Design review of a nanobody against a halobacterial output domain

The target is a halobacterial output domain-containing protein from Haloarcula.

Target sequence: MHIHSDESDEVDAERRYNRVLSAIYQQTSPMQRPGVTLETVCLTLVAHGSFERTGVKASLQAALDNDDAIAYKDEDGQLRFALLTDDSVDRLVAEYPEVADHDTIREYREDP

Starting nanobody, numbered sequentially along the chain: EVQLVESGGGLVQAGGSLRLSCVASGIISNRNHLAWYRQPPGNERDWVATILYEIPTYADSVKGRFTVSRDNAKNTLYLQMNSLEPEDTATYYCWDRNNKIWGQGTLVTVSS

Predicted starting complex, target first:
Amino acid sequence: MHIHSDESDEVDAERRYNRVLSAIYQQTSPMQRPGVTLETVCLTLVAHGSFERTGVKASLQAALDNDDAIAYKDEDGQLRFALLTDDSVDRLVAEYPEVADHDTIREYREDP
Amino acid sequence: EVQLVESGGGLVQAGGSLRLSCVASGIISNRNHLAWYRQPPGNERDWVATILYEIPTYADSVKGRFTVSRDNAKNTLYLQMNSLEPEDTATYYCWDRNNKIWGQGTLVTVSS
Repeated sequence: MHIHSDESDEVDAERRYNRVLSAIYQQTSPMQRPGVTLETVCLTLVAHGSFERTGVKASLQAALDNDDAIAYKDEDGQLRFALLTDDSVDRLVAEYPEVADHDTIREYREDP
Repeated sequence: EVQLVESGGGLVQAGGSLRLSCVASGIISNRNHLAWYRQPPGNERDWVATILYEIPTYADSVKGRFTVSRDNAKNTLYLQMNSLEPEDTATYYCWDRNNKIWGQGTLVTVSS
């Protein structure tokens, strides 16, 4: 019977969210574009892990909604997800000047 | 009303260590994006360190000497400061980016 234990589902979702943020962090190369694609995250968490692609996508969307991450398109039109940190923001604005106009980036840079 | 309260500041000799704490009072949701800033006397506020969920990042000037961490059970953000130098003298503030709340600050004075 899967009448929900909200606590168990919340722990699983929280664990997945953490793993998604960690995958973005660990798979972002300092020598290449800021951030990673959905496929890179899924390679780690779905193909070699225990999460489902739908759940990974939900966690990525939650990270965007929470301003913990930002999505942008690279020069090839690929959607990438970068953590919303000082290092990522500086690199994004330097390498993709149009990203500076993104509301999330503007708000991040206006805060402290 | 929610407040952030820093503590642990004081007078310390160069080469010494201090641990700052930032305790949240009241109920704060979504405390995943937390940071330390500092304001040296007569200067602008500078970023020191951020913890995004479990991922720490640091300003170059403190990398290797400072460690940011958190204890969710105590609603507390920490800054461990080692190998302190006189230029670390400042009022240190914690910042909750998700809720946009500043602490009141704690003064750190590093003597030669």

All structures and binding effects described here are computed predictions, not measurements.

The first candidate replaces N with T at position 30, in the binder's CDR1, and predicted recognition of the target is about the same. N30 has no steady contact, and T30 only grazes target N66. Elsewhere, binder H33 and N98 gain contacts while binder Y53 loses target L21. The starting design remains the running best.

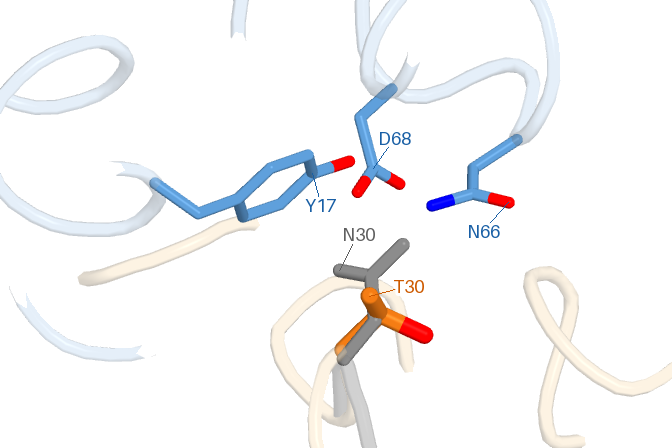
N to T at position 30, overlaid on the new pose, with the old side chain gray, the new one orange and target Y17, N66 and D68 blue. Only one of the repeated predictions is pictured each time, with dashes for its possible hydrogen bonds; a bond that most other predictions lack is treated as absent in the text.

Replacing R with V at position 97, in CDR3, is predicted to reduce affinity compared with the running best. R97 packs against target Y108, hydrogen bonds to its backbone and forms a salt bridge with target D111. The candidate cannot be placed confidently, plausibly because valine has neither the reach nor the charge for these contacts.

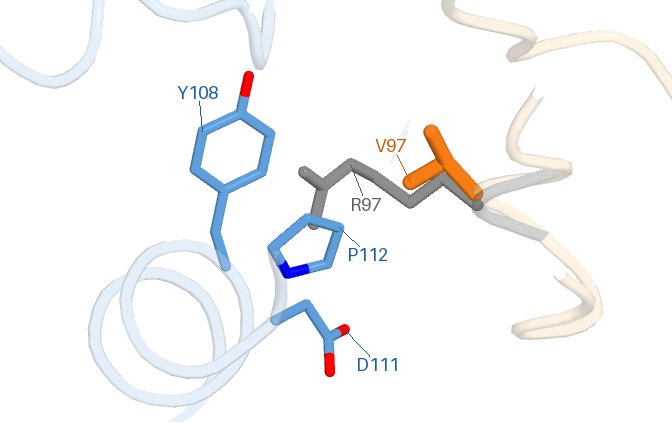
R to V at position 97, laid onto the earlier pose, with target Y108, D111 and P112.

Following replacement of H with M at position 33, in CDR1, modelled binding is reduced. H33 only brushes target D68, L84 and Y108, yet methionine leaves the binder without a reliable pose. Such light contacts do not explain the loss.

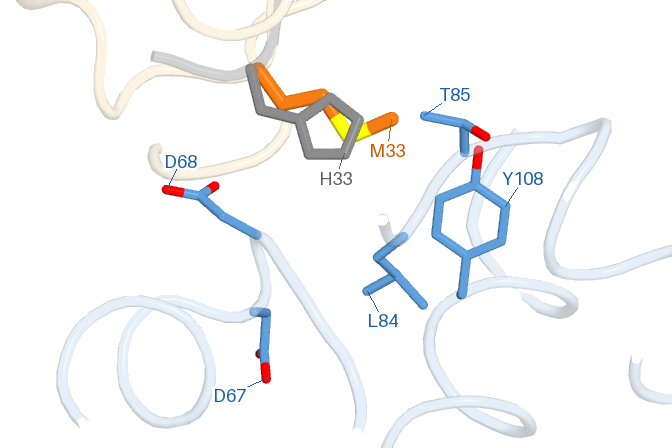
H to M at position 33, laid onto the earlier pose, with target D68, L84 and Y108.

One would expect the candidate with K to A at position 100, in CDR3, to bind more weakly than the running best. K100 lies against target D111 and pairs with its negative charge. Alanine cannot form that salt bridge, which may be why no clear pose emerges.

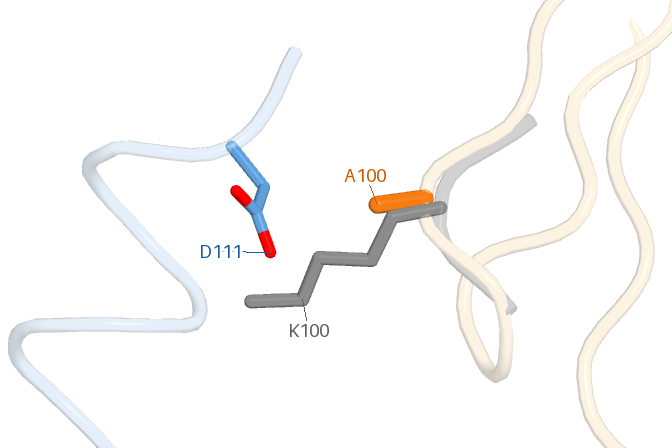
K to A at position 100, laid onto the earlier pose, with target D111.

With H to P at position 33, predicted recognition of the target is poorer. Proline removes the imidazole ring near target D68 and L84, and the binder's placement becomes uncertain. It also constrains the backbone, so the cause could lie in the nanobody's own shape.

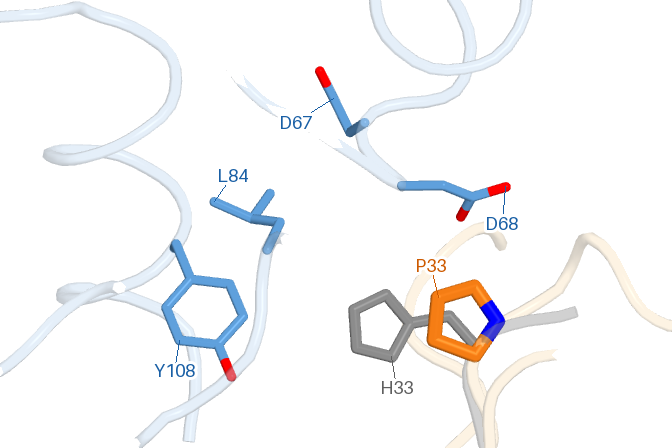
H to P at position 33, laid onto the earlier pose, with target D68, L84 and Y108.

Replacing L with W at position 52, in CDR2, is predicted to lower affinity. L52 nestles among target D68, L83 and T85, whereas the tryptophan candidate has no dependable pose. The indole is probably too large for that space.

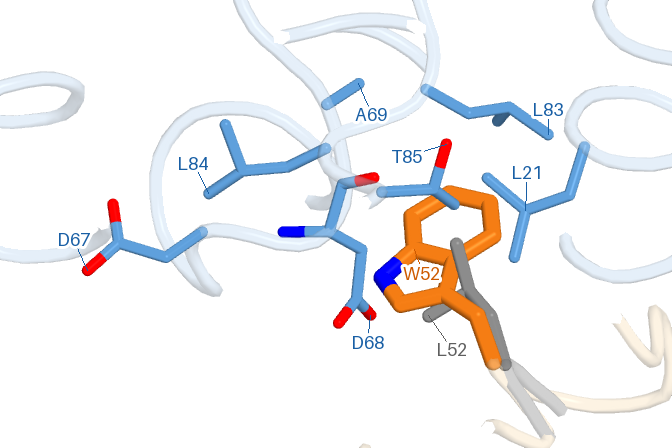
L to W at position 52, laid onto the earlier pose, with target L21, D68, L83 and T85.

Following Y to F at position 53, also in CDR2, computed binding is reduced. Y53 rests on target L21, and phenylalanine keeps the ring, yet the complex is no longer modelled with confidence. The hydroxyl may suit the polar surroundings, but no hydrogen bond to the target accounts for the result.

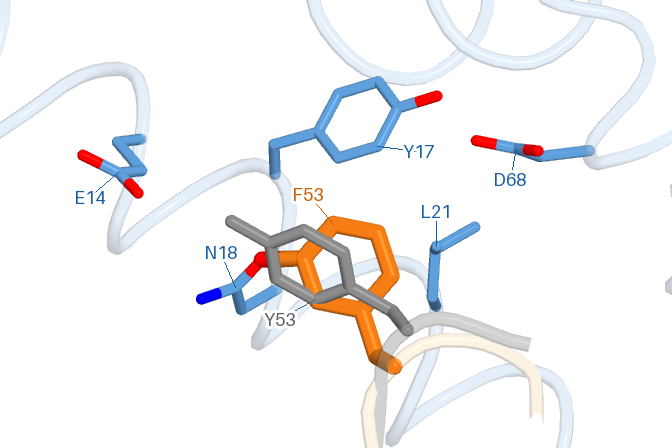
Y to F at position 53, with target Y17, N18 and L21.

One would expect N to G at position 32, in CDR1, to weaken binding. N32 has no lasting contact with the target, and the glycine candidate has no settled pose, so contacts offer no explanation. Added loop flexibility is one possibility.

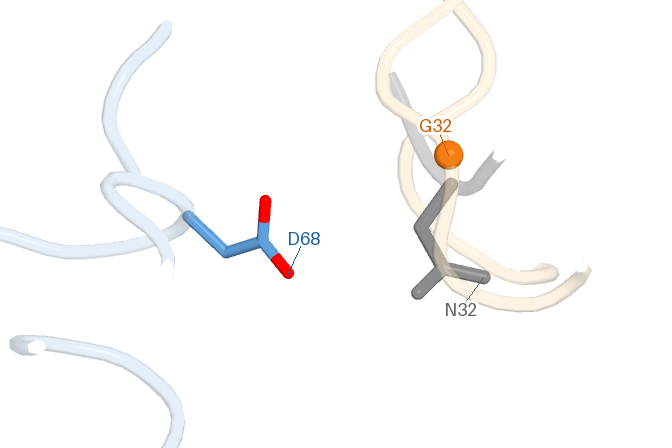
N to G at position 32, with target D68.

In the candidate with K to Q at position 100, modelled recognition is poorer. Glutamine is long and polar but cannot make lysine's salt bridge with target D111, and the pose is again uncertain. Together with the alanine result, this suggests that the positive charge matters.

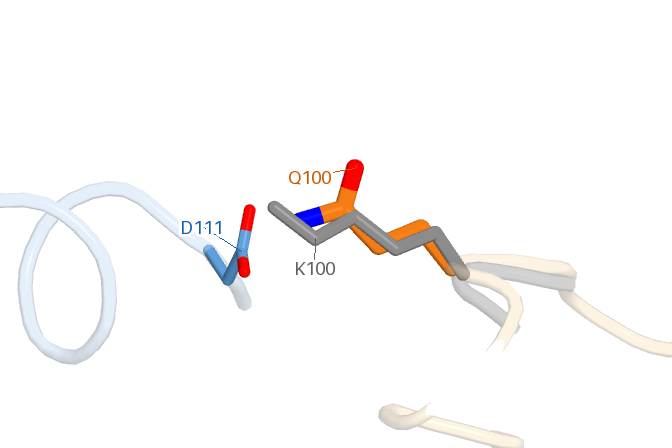
K to Q at position 100, laid onto the earlier pose, with target D111.

Replacing Y with L at position 53 is predicted to roughly preserve affinity. Leucine keeps the contact with target L21 and adds target N18. Binder N32 gains a hydrogen bond to target D68, while binder H33 bonds to the backbone of target D67 and packs against L84. These gains may offset the missing ring, but the replacement is not carried forward.

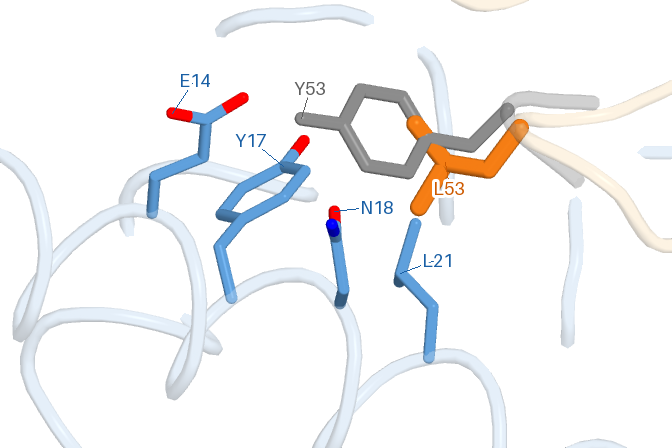
Y to L at position 53, with target E14, Y17, N18 and L21.

Following H to I at position 33, predicted binding is reduced. Histidine's glancing contacts with target D68, L84 and Y108 give way to an unresolved pose. Methionine, proline and isoleucine all fare worse, which suggests that a flat, polar ring fits here better than a nonpolar side chain.

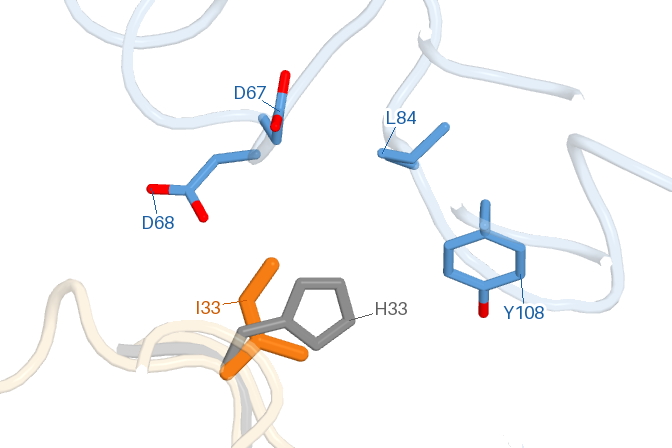
H to I at position 33, laid onto the earlier pose, with target D68, L84 and Y108.

One would expect the candidate with R to K at position 97 to bind about as tightly as the running best. Lysine still packs against target Y108, but loses the backbone hydrogen bond and the salt bridge to target D111. Set beside valine, this suggests that a long, positive side chain reaching Y108 matters more than those particular bonds. The running best keeps R97.

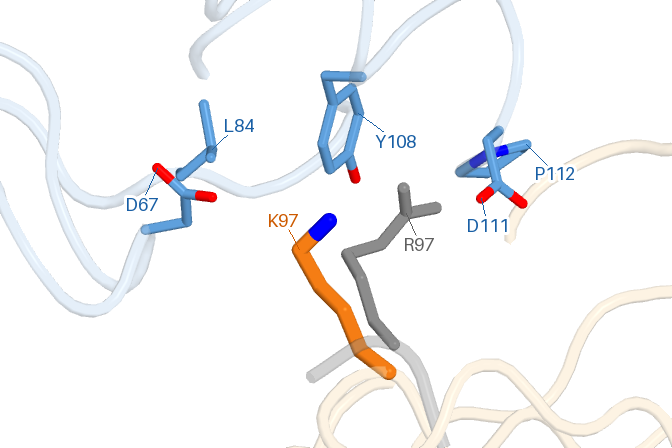
R to K at position 97, with target Y108, D111 and P112.

With I to V at position 55, in CDR2, predicted recognition is far better. I55 contacts target L21, S22, Y25 and L83, and valine keeps the three helix residues while letting go of L83. Binder L52 now reaches target L21, and binder E54 packs against target N18. Shedding a carbon may let the loop settle closer to the helix. This candidate becomes the running best.

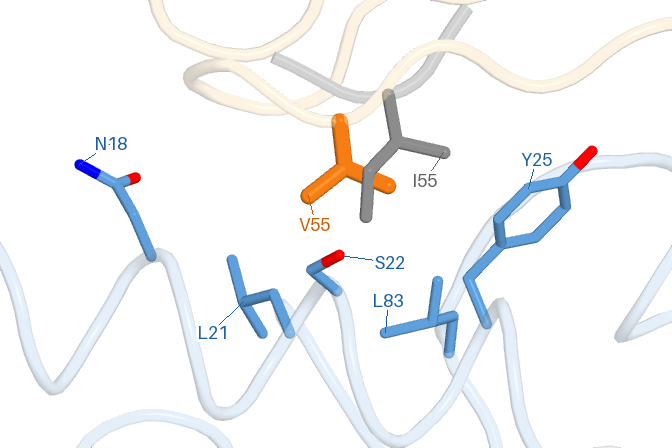
I to V at position 55, with target L21, S22, Y25 and L83.

Replacing P with L at position 56, in CDR2, is predicted to enhance affinity greatly over the new running best. P56 only skims target Y25, whereas L56 hydrogen bonds to it through the binder's backbone. Removing proline frees an amide and relaxes the main chain, which may matter more than the leucine side chain does. Binder H33 also gains a hydrogen bond to the backbone of target L84, and binder L52 trades target L21 for L83 and T85. The running best now carries V55 and L56.

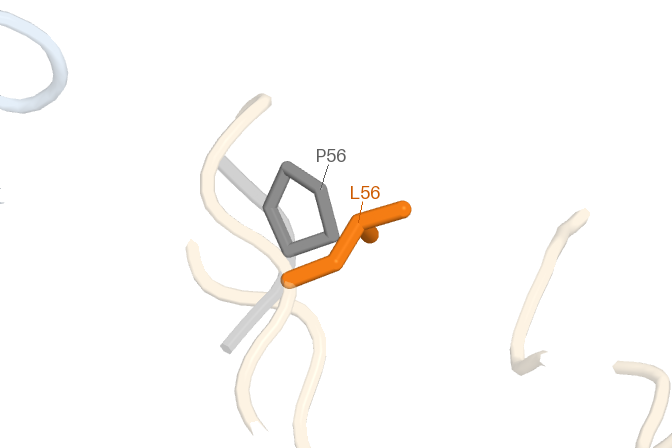
P to L at position 56, with no target residue near enough to draw.

Following T to S at position 57, in CDR2, modelled binding is greatly reduced. T57 packs against target Y25 and D87, while serine makes only faint contact with these and target T85. Both have a hydroxyl, so threonine's methyl group probably supplies the packing or steadies the backbone. A new salt bridge from binder K100 to target E107 does not compensate.

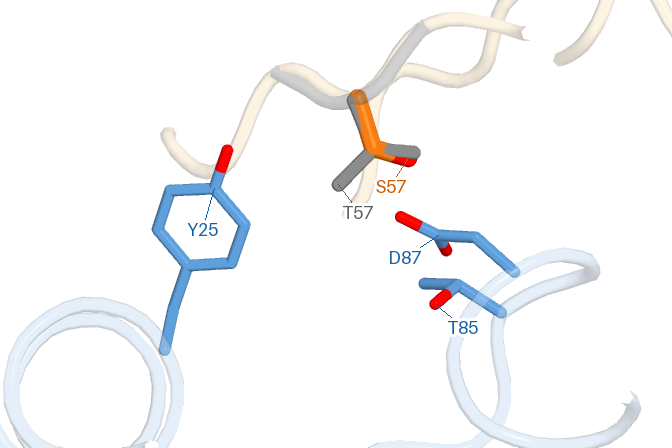
T to S at position 57, with target Y25, T85 and D87.

One would expect the candidate with V to F at position 55 to bind far more weakly. In the running best, V55 fits against target L21, Y25 and L83, but phenylalanine yields no trustworthy pose. Valine outperforms both larger residues tried here, which points to a tight space beside the helix.

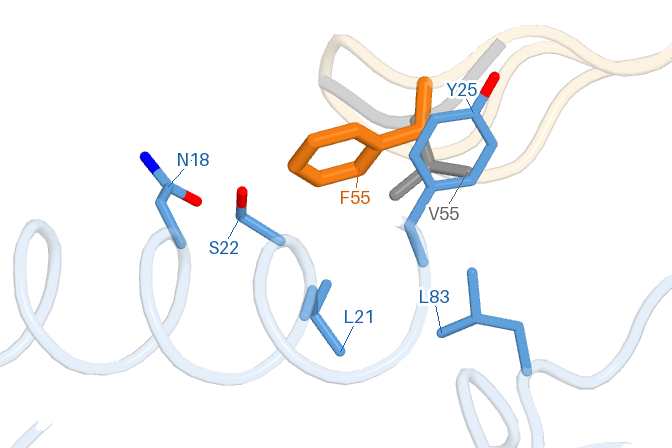
V to F at position 55, with target L21, S22, Y25 and L83.

With Y to L at position 53, now alongside V55 and L56, predicted recognition is far poorer. Y53 here spans target Y17, N18 and L21, whereas leucine contacts L21 and S22 and the binder shifts. Binder H33 and N98 find new contacts, but binder Y37 and E54 lose hydrogen bonds to target D86 and N18 respectively, and binder W47 leaves target D87. The same replacement is neutral in the starting design, so the improved fit seems to depend more on tyrosine's broad ring.

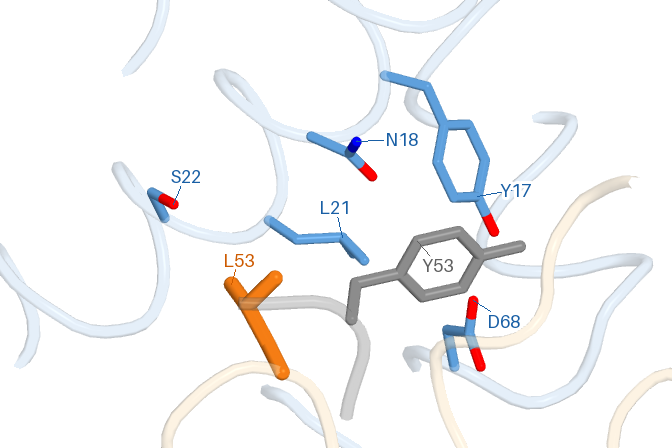
Y to L at position 53, with target Y17, N18, L21 and S22.

Replacing L with G at position 56 is predicted to reduce affinity sharply. The backbone hydrogen bond to target Y25 fades to a slight touch. Binder H33 loses its bond to target L84, and binder Y53 and V55 lose target N18 and L83 respectively. Glycine also has a free amide, so removing proline is evidently not enough, and the loop may now be too flexible.

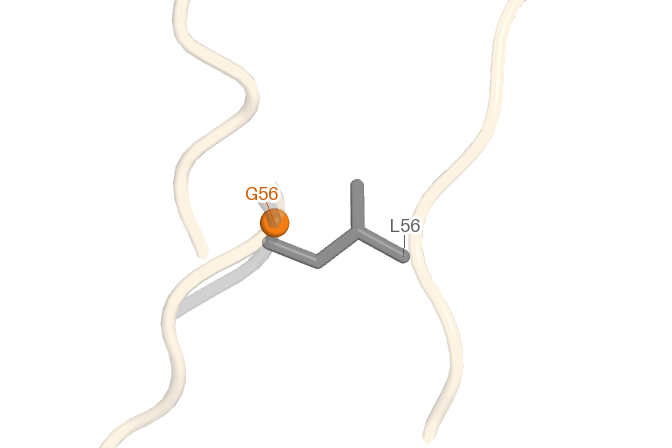
L to G at position 56, with no target residue near enough to draw.

The best design overall carries I to V at position 55 and P to L at position 56. It is predicted to bind far better than the start, with a confidently modelled interface.

Final sequence: EVQLVESGGGLVQAGGSLRLSCVASGIISNRNHLAWYRQPPGNERDWVATILYEVLTYADSVKGRFTVSRDNAKNTLYLQMNSLEPEDTATYYCWDRNNKIWGQGTLVTVSS

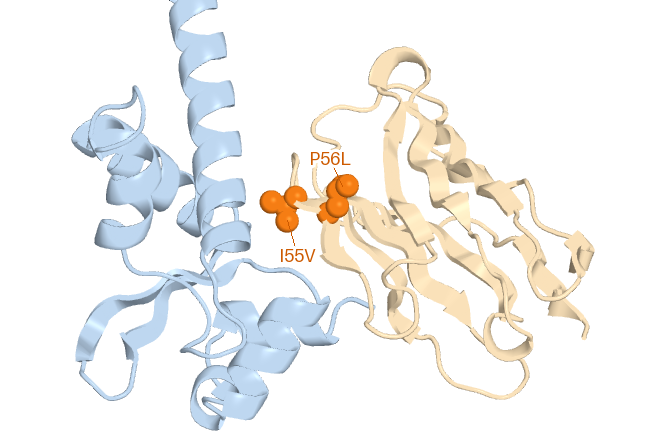
The whole final complex, with the target pale blue, the binder pale orange and the replaced side chains at positions 55 and 56 as orange spheres.

The predictions favor a binder whose CDR2 fits closely against the target helix from Y17 to Y25. On the binder, that means tyrosine at 53, a small branched valine at 55, threonine at 57, and a residue such as leucine at 56 that lets the backbone bond to target Y25. Binder E54 hydrogen bonds to target N18, and a medium-sized leucine at 52 fits among target D68, L83 and T85.

Beyond CDR2, they favor histidine at 33 beside target L84, arginine or lysine at 97 against target Y108, and a positive charge at 100 for target D111. Binder framework residues Y37, R45, W47 and W102, with W95 of CDR3, cover target D86, D87 and P112, though no candidate tests them. The predictions argue against extra bulk at 52 or 55, glycine at 32 or 56, proline at 56, serine at 57, nonpolar residues at 33, uncharged residues at 97 or 100, and giving up the tyrosine at 53.